A nanobody against LURP-one-related 7, mutation by mutation

The target is Protein LURP-one-related 7 from Arabidopsis thaliana: MADSETPYHPDPEDLRRIPVDLFASKKLPGLSSGDLGFADSSEHLVFILRKSSSSLKSLLDSSGVPLFSISRLHNGVWELHKGDVEKRKDLVLTVKRTSKRFSKTESEVSFAGESSENLVIKGVPFQKSCTIYSQDSIVAQTSLMYKLRQIYVGRSKFRLTIFPGSIDHSLVVAMVAIFLQG

The starting nanobody is: ELQLVESGGGLVQAGGSLTVSCAASGRTFHDYAMGWSRQAPGKERELVAGVTEGQSTYTADTVKGRFTISRDNAKNTLYLQMNSLKPEDTAMYYCAADQYYGASGYPGFNYWGQGTQVTVSG

This is the structural model for those sequences.
């Protein structure tokens, strides 16, 4: 049931006209130790990022079904494949760092396929700073929930805002996950 | 379980250089984001530098251009090269690691070392 259809069929254009916030956290209801969860504003899990035993990572849906596998090549290029880490098929996209200046990093996303436009990601991976661009438009952007250290003590959270557009949210989350680790 | 042990601290004159190291014990060192934090007397702990598992680095503005973080995954060792040292850099330097990928930062580190003292005399 992770297909493009839902039991309730809202107009897809209406769902895409408002930004969607996902909240990333190590501690969420239903989240296993060691995972990073992406939840809605009610703390219901939407995506789960899980490490594999060989430095490979999976992006899972809320039910734990693998959506994508994430791996890094020798040359520093990251690959996103559909499906489980053990059955990696169908290359979906690659992410390659194109610029690194002090702490600031820029990467390019190249989709597998003939008609896909490349995306650019800019930010500071270690500080969870990430903005995804499609040409002049922002596809998604991370922000810290707030910056005061007394509020963040004991938690490691950030917000991912996905702006209206045609790019599937699971792909946006995967691209963010790749950029922030590398 | 990851254990972290810092070394290489000491007394150095202003303008000098020093490298501190952090030896990590554990099978999956390369899967961790790593960082150096410091705490001077009477001050709060400050993240100084960090490096992701993919080798992207972060350096705090207070030490930018003077400090360089690096990691050697083959030796399970994290380094902080400190150049052009100033008395204000005097602090206990702590090695830290976060188990999950890419989302690390103070205060999100899961593992900490005991620290190594760096003292810069003018």
């Amino acid at each position: 049931m992770a297909d493009s259809e839902t039991p309730y069929h809202p107009d897809p254009e209406d769902l895409r006209r408002i930004p969607v916030d996902l909240f990333a956290s190590k501690k969420l209801p239903g989240l296993s130790s060691g995972d990073l969860g992406f939840a809605d504003s009610s703390e219901h899990l939407v995506f789960i990022l899980r490490k594999s035993s060989s430095s490979l990572k999976s992006l899972l849906d809320s039910s734990g079904v693998p959506l994508f596998s994430i791996s890094r090549l020798h040359n520093g290029v990251w690959e996103l494949h559909k499906g489980d880490v053990e059955k990696r098929k169908d290359l979906v996209l690659t992410v390659k760092r194109t610029s690194k200046r002090f702490s600031k990093t820029e990467s390019e996303v190249s989709f597998a396929g003939e008609s896909s436009e490349n995306l650019v990601i800019k930010g500071v991976p270690f500080q969870k700073s990430c903005t995804i661009y499609s040409q002049d438009s922002i596809v998604a952007q991370t922000s810290l929930m707030y910056k005061l250290r007394q509020i963040y003590v004991g938690r490691s959270k950030f917000r991912l805002t996905i702006f209206p557009g045609s790019i599937d949210h699971s792909l946006v989350v995967a691209m963010v996950a790749i950029f922030l680790q590398g | 379980e990851l254990q972290l042990v810092e070394s290489g601290g000491g007394l150095v004159q202003a303008g000098g250089s020093l490298t501190v190291s952090c030896a990590a014990s554990g099978r999956t060192f390369h899967d961790y984001a790593m960082g150096w934090s410091r705490q001077a007397p009477g001050k709060e702990r400050e993240l100084v530098a960090g490096v992701t598992e993919g080798q992207s680095t972060y350096t705090a503005d207070t030490v930018k251009g003077r400090f360089t973080i690096s990691r050697d995954n083959a030796k399970n060792t994290l380094y902080l090269q400190m150049n052009s040292l100033k008395p204000e850099d005097t602090a206990m330097y702590y090695c830290a690691a976060d188990q999950y990928y890419g989302a690390s930062g103070y205060p999100g580190f899961n593992y900490w070392g005991q620290g190594t003292q760096v003292t810069v005399s003018g």

The site combines target strands carrying Leu49, Lys57 and Arg97, a helix carrying Gln181, and loops carrying Lys26, Phe126 and Lys128. The binder meets it mainly through two recognition loops, CDR2 and CDR3. Numbering runs sequentially along each chain and follows no antibody scheme. All structures and binding effects here are predictions, not measurements. Each round mutates the parent sequence, meaning the best design so far.

Round 1 pairs Ser56Thr in CDR2 with Tyr101Met in CDR3. With both in place, the binder is predicted to fall far behind the parent sequence. Binder Ser56 normally hydrogen-bonds to target Arg97 and the Gly182 backbone, while binder Tyr101 rests against target Leu49, Lys57 and Gln181. Branching at 56 or losing the ring at 101 could spoil that fit, but the variant cannot be placed reliably. Neither mutation stays.

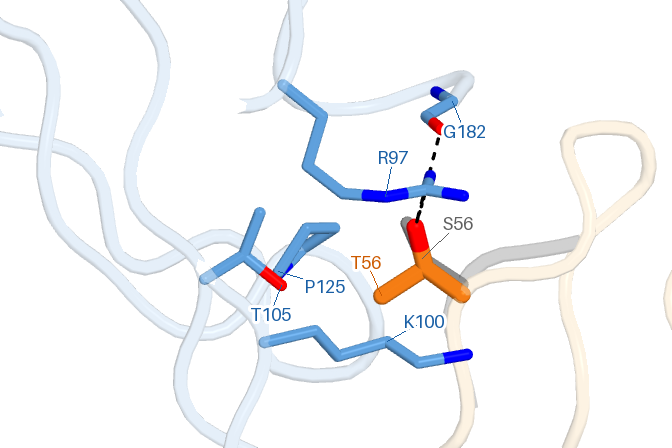
Ser56Thr near target Arg97, Pro125 and Gly182, with the old side chain gray, the new one orange and target residues blue. Only one of the repeated predictions is pictured each time, with dashes for its possible hydrogen bonds; the description keeps to bonds found in a majority of the models.

Round 2 tries Gly54Ser in CDR2 and Pro107Trp in CDR3. If these are made, binding is expected to be much poorer. Binder Gly54 hydrogen-bonds to target Gln181, backbone to backbone, an approach that may leave little room for a side chain. Binder Pro107 only grazes target Val153 through Arg155. The variant's position is too uncertain to assign blame, and both are dropped.

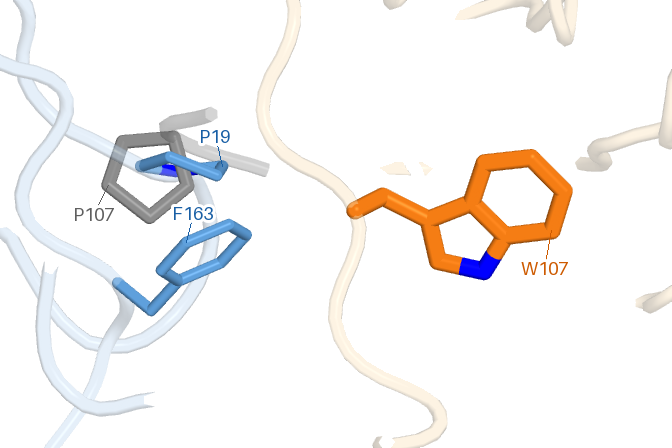
Pro107Trp near target Pro19 and Phe163, with the old binder overlaid on the new pose.

Round 3 combines His30Phe in CDR1 with Tyr101Phe. One would expect this variant to bind far more tightly than the parent sequence, which it replaces. Binder position 30, previously without a steady partner, now meets target Ser54. The ring at 101 settles among target Leu36, Phe158, Ala177, Leu180 and Gln181. Shedding the hydroxyl plausibly suits this largely nonpolar pocket, since burying an unpaired polar group is costly, though the gain belongs to the pair.

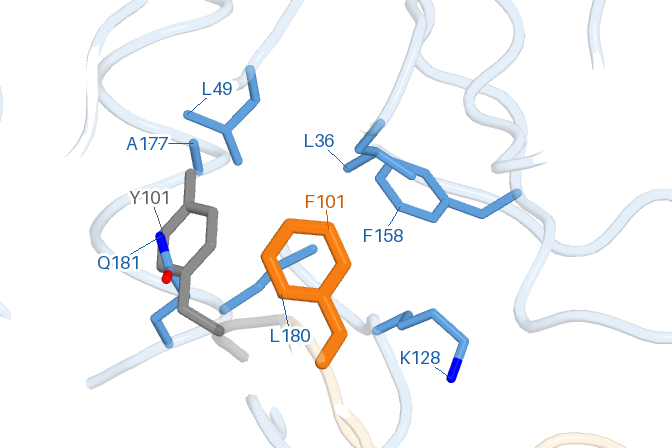
Tyr101Phe among target Leu36, Phe158, Ala177 and Leu180, with the old binder overlaid.

Round 4 makes Asp31Ala in CDR1. As long as it is included, the binder is predicted to trail the parent sequence badly. Binder Asp31 lies against target Lys51 and Ser54 and forms a salt bridge with the lysine. Alanine cannot pair charges, which may explain why no dependable complex emerges. Aspartate stays.

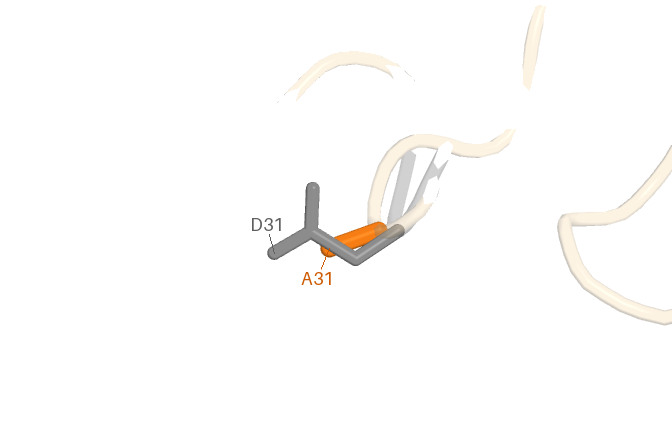
Asp31Ala with the old binder overlaid and no target residue near enough to draw.

Round 5 joins Phe30His to Gly50Ala in CDR2. With these in place, modelled binding is far weaker, and both are discarded. Binder Phe30 touches target Ser54 in the parent sequence, and binder Gly50 just brushes target Phe126. An added methyl might crowd that spot, but the variant has no trustworthy placement and the two effects cannot be separated.

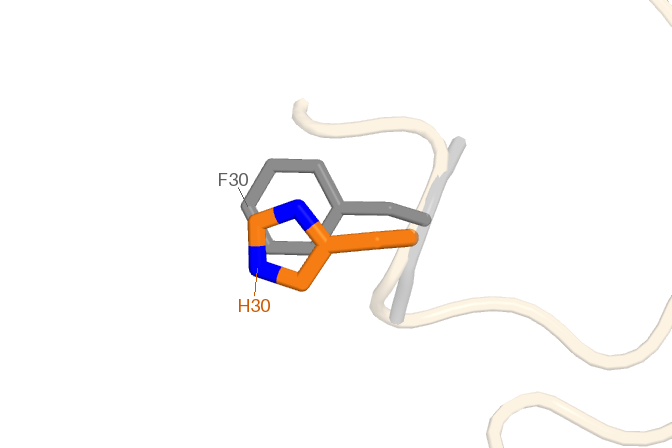
Phe30His with the old binder overlaid and no target residue within drawing range.

Round 6 brings Asp31Tyr and Pro107His. If both are made, predicted binding is much poorer. Tyrosine removes the charge facing target Lys51, while histidine replaces a proline that skims target Gly154 and Arg155. The result echoes round 4, although the complex is uncertain and histidine may contribute. The parent sequence stands.

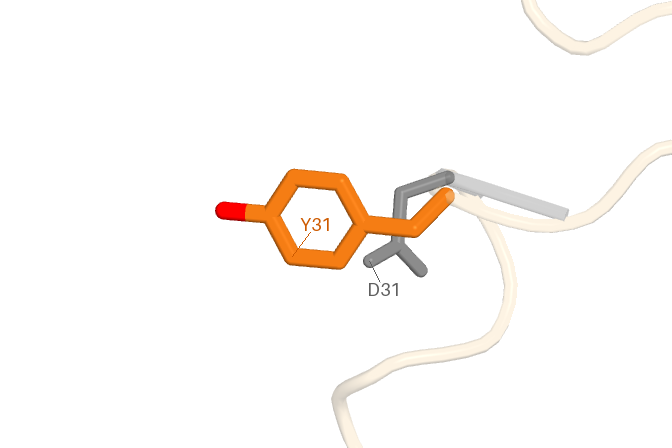
Asp31Tyr with the old binder overlaid and no target residue close enough to show.

Round 7 changes CDR3 neighbors through Pro107Asp and Gly108Tyr. One would expect tighter binding, and this becomes the parent sequence. Where glycine made only glancing contact, binder Tyr108 lies against target Lys26 and Ser156, its backbone hydrogen-bonding to the lysine. Binder Asp107 hardly reaches target Arg155, and binder Ala103 gains a backbone hydrogen bond with target Phe126. Both fuller packing and an acid near basic residues could help.

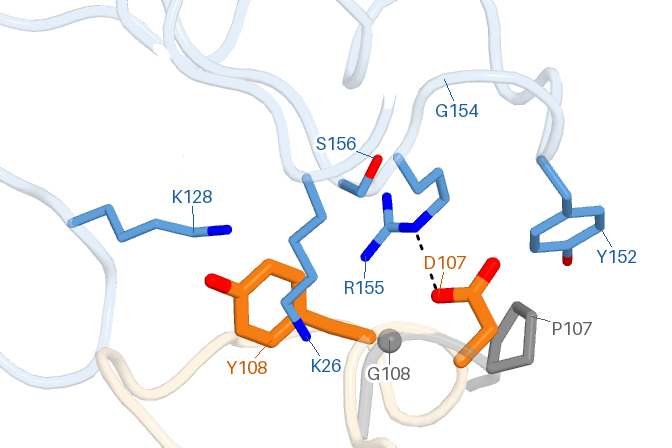
Gly108Tyr and Pro107Asp beside target Lys26, Lys128, Arg155 and Ser156.

Round 8 makes Gln55Leu in CDR2. Carrying it, the binder is predicted to track the parent sequence closely. Either residue hydrogen-bonds to target Lys100 through its backbone, so the side chain probably matters little. Binder Glu53 loses a salt bridge to target Arg72, while binder Thr52 gains a hydrogen bond to target Gln181. Glutamine is retained.

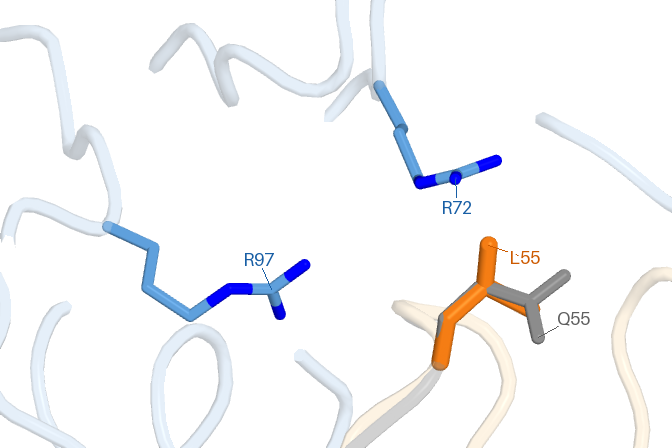
Gln55Leu near target Arg72 and Arg97.

Round 9 tries Gly54Asn. With it in place, computed binding falls far below that of the parent sequence. The backbone of binder Gly54 hydrogen-bonds to target Arg97 and Gln181, whereas the variant finds no convincing fit. Together with round 2, this suggests a need for glycine's small size or backbone freedom. Glycine stays.

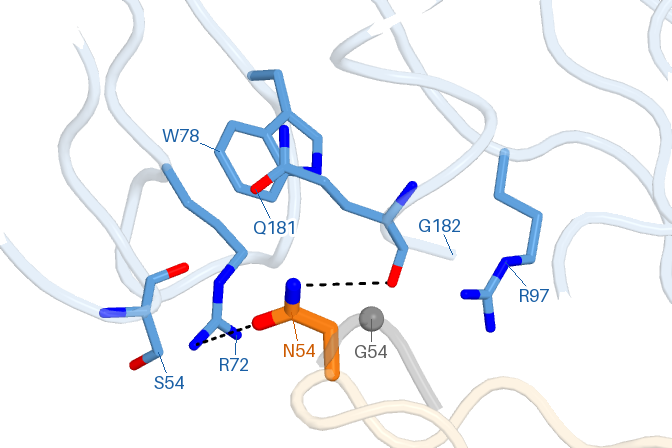
Gly54Asn near target Trp78, Arg97 and Gln181.

Round 10 makes Asp107Leu. If this goes in, binding is expected to be far poorer, so aspartate remains. Binder Asp107 only grazes target Arg155, and the variant cannot be positioned with confidence, so contacts do not explain the loss. Leucine may suit these basic surroundings poorly, though the tolerance of uncharged proline suggests that shape also matters.

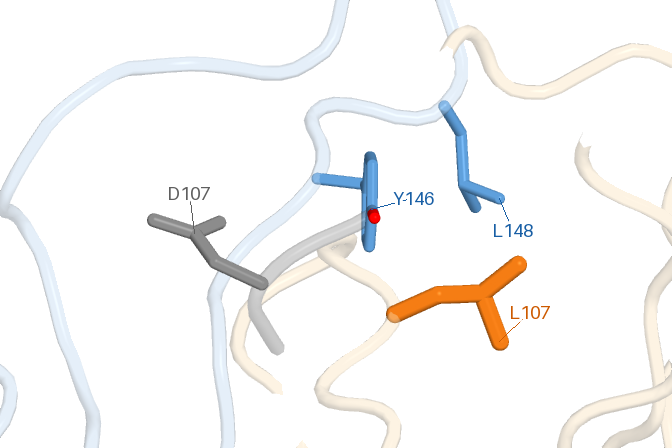
Asp107Leu near target Tyr146 and Leu148, with the old binder overlaid.

Round 11 pairs Ala103Ser with Asn110Asp, both in CDR3. One would expect this variant to bind more tightly, and both are carried forward. Binder Asp110 forms a salt bridge with target Lys26, which asparagine scarcely reached, while binder Ser103 keeps the backbone bond to target Phe126. Binder Asp107 now pairs with target Lys128, and binder Tyr58 hydrogen-bonds to target Gln127. Charge pairing is a plausible reason, though neither mutation is tested alone.

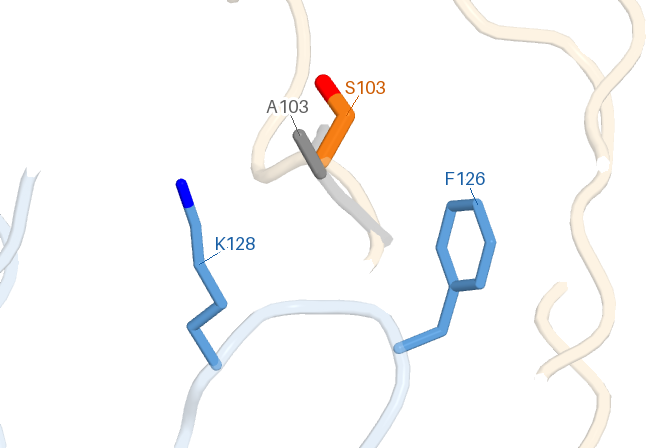
Ala103Ser beside target Phe126 and Lys128.

Round 12 combines Phe30Ser with Tyr58Ser in CDR2. As long as both are included, the binder is predicted to roughly match the parent sequence. Binder position 30 gives up its contact with target Ser55, but binder Ser58 still touches target Phe126 and hydrogen-bonds to target Gln127. Binder Asp31 switches its salt bridge from target Lys51 to Arg72. Neither ring seems essential, though the parent sequence is kept.

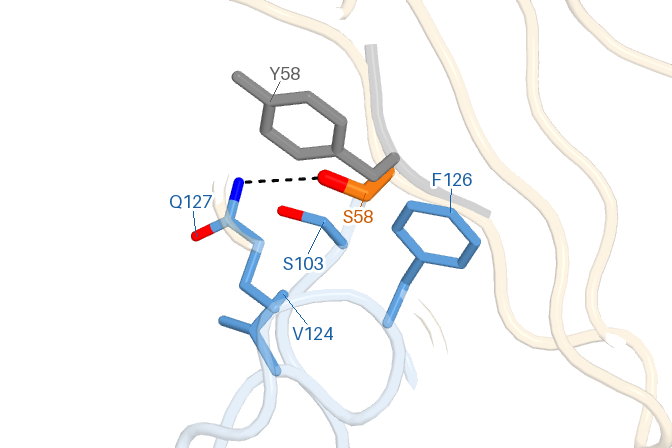
Tyr58Ser near target Val124, Phe126 and Gln127.

Round 13 introduces Ser104Leu and Asp110Val in CDR3. With these in place, modelled binding is much weaker, and neither is kept. Binder Leu104 retains serine's contact with target Leu144 and adds target Gln127 and Tyr146. However, valine forfeits the salt bridge to target Lys26, and binder Arg27 approaches the like-charged target Lys51. Extra packing apparently does not make up for poorer electrostatics.

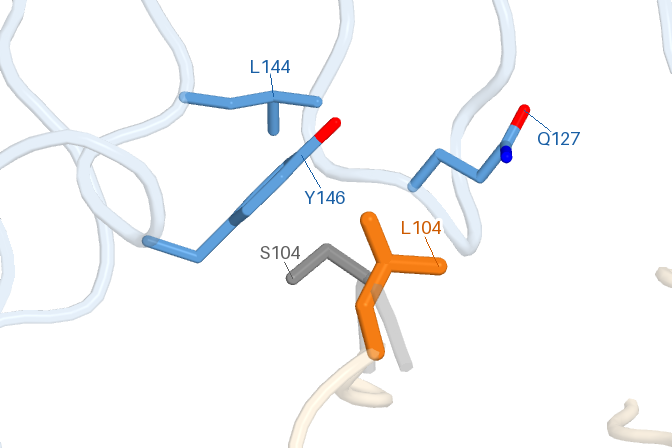
Ser104Leu among target Gln127, Leu144 and Tyr146.

Round 14 makes Gly102Asn and Tyr108Phe in CDR3. If both are made, predicted binding is far poorer, and the parent sequence stands. Binder Asn102 forms a backbone hydrogen bond to target Lys128, which glycine only brushed, and either ring at 108 rests on target Val153. These local contacts do not explain the drop, though binder Asp31 loses its salt bridge to target Lys51.

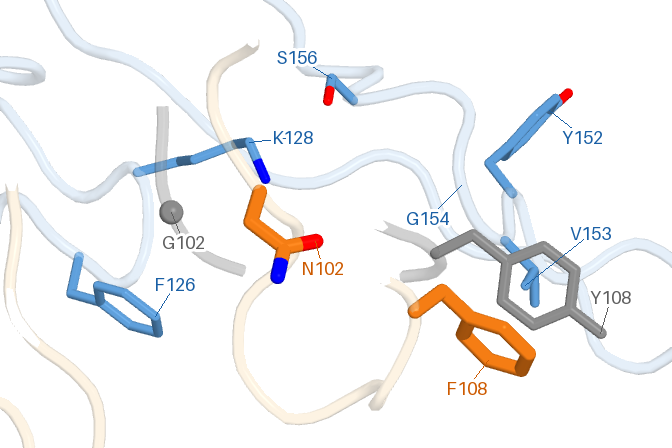
Tyr108Phe and Gly102Asn near target Phe126, Lys128 and Val153.

The best design overall comes from round 11: ELQLVESGGGLVQAGGSLTVSCAASGRTFFDYAMGWSRQAPGKERELVAGVTEGQSTYTADTVKGRFTISRDNAKNTLYLQMNSLKPEDTAMYYCAADQYFGSSGYDYFDYWGQGTQVTVSG

It carries His30Phe, Tyr101Phe, Ala103Ser, Pro107Asp, Gly108Tyr and Asn110Asp, and is predicted to bind far better than the start, with a confidently modelled interface.

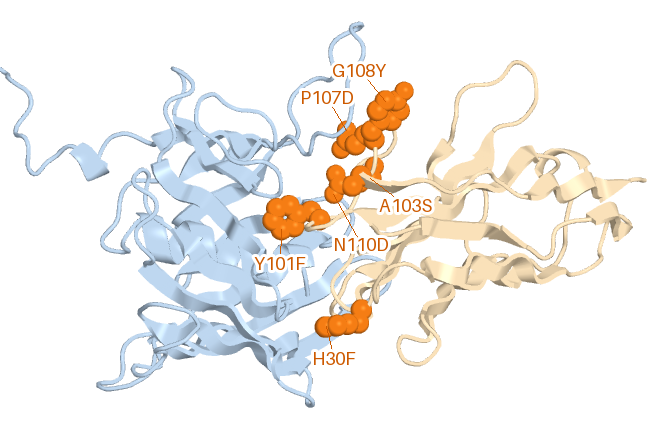
The final complex, with the target pale blue, the binder pale orange and side chains that differ from the start as orange spheres.

The predictions favor acids facing this target's basic residues: binder Asp31 at target Lys51, binder Glu53 at target Lys57 and Arg72, binder Asp107 at target Lys128, and binder Asp98 and Asp110 at target Lys26. They also favor binder Phe101 in the nonpolar pocket and binder Tyr108 against target Val153, although the evidence for 101, 108 and 110 comes from paired mutations. Binder Leu47, Thr52 and Phe109, never varied, surround target Phe126. Binder position 55 looks tolerant, as do 30 and 58 when changed together. The clearest things to avoid are adding a side chain at binder Gly54 and trading the acids at 31 or 107 for nonpolar residues.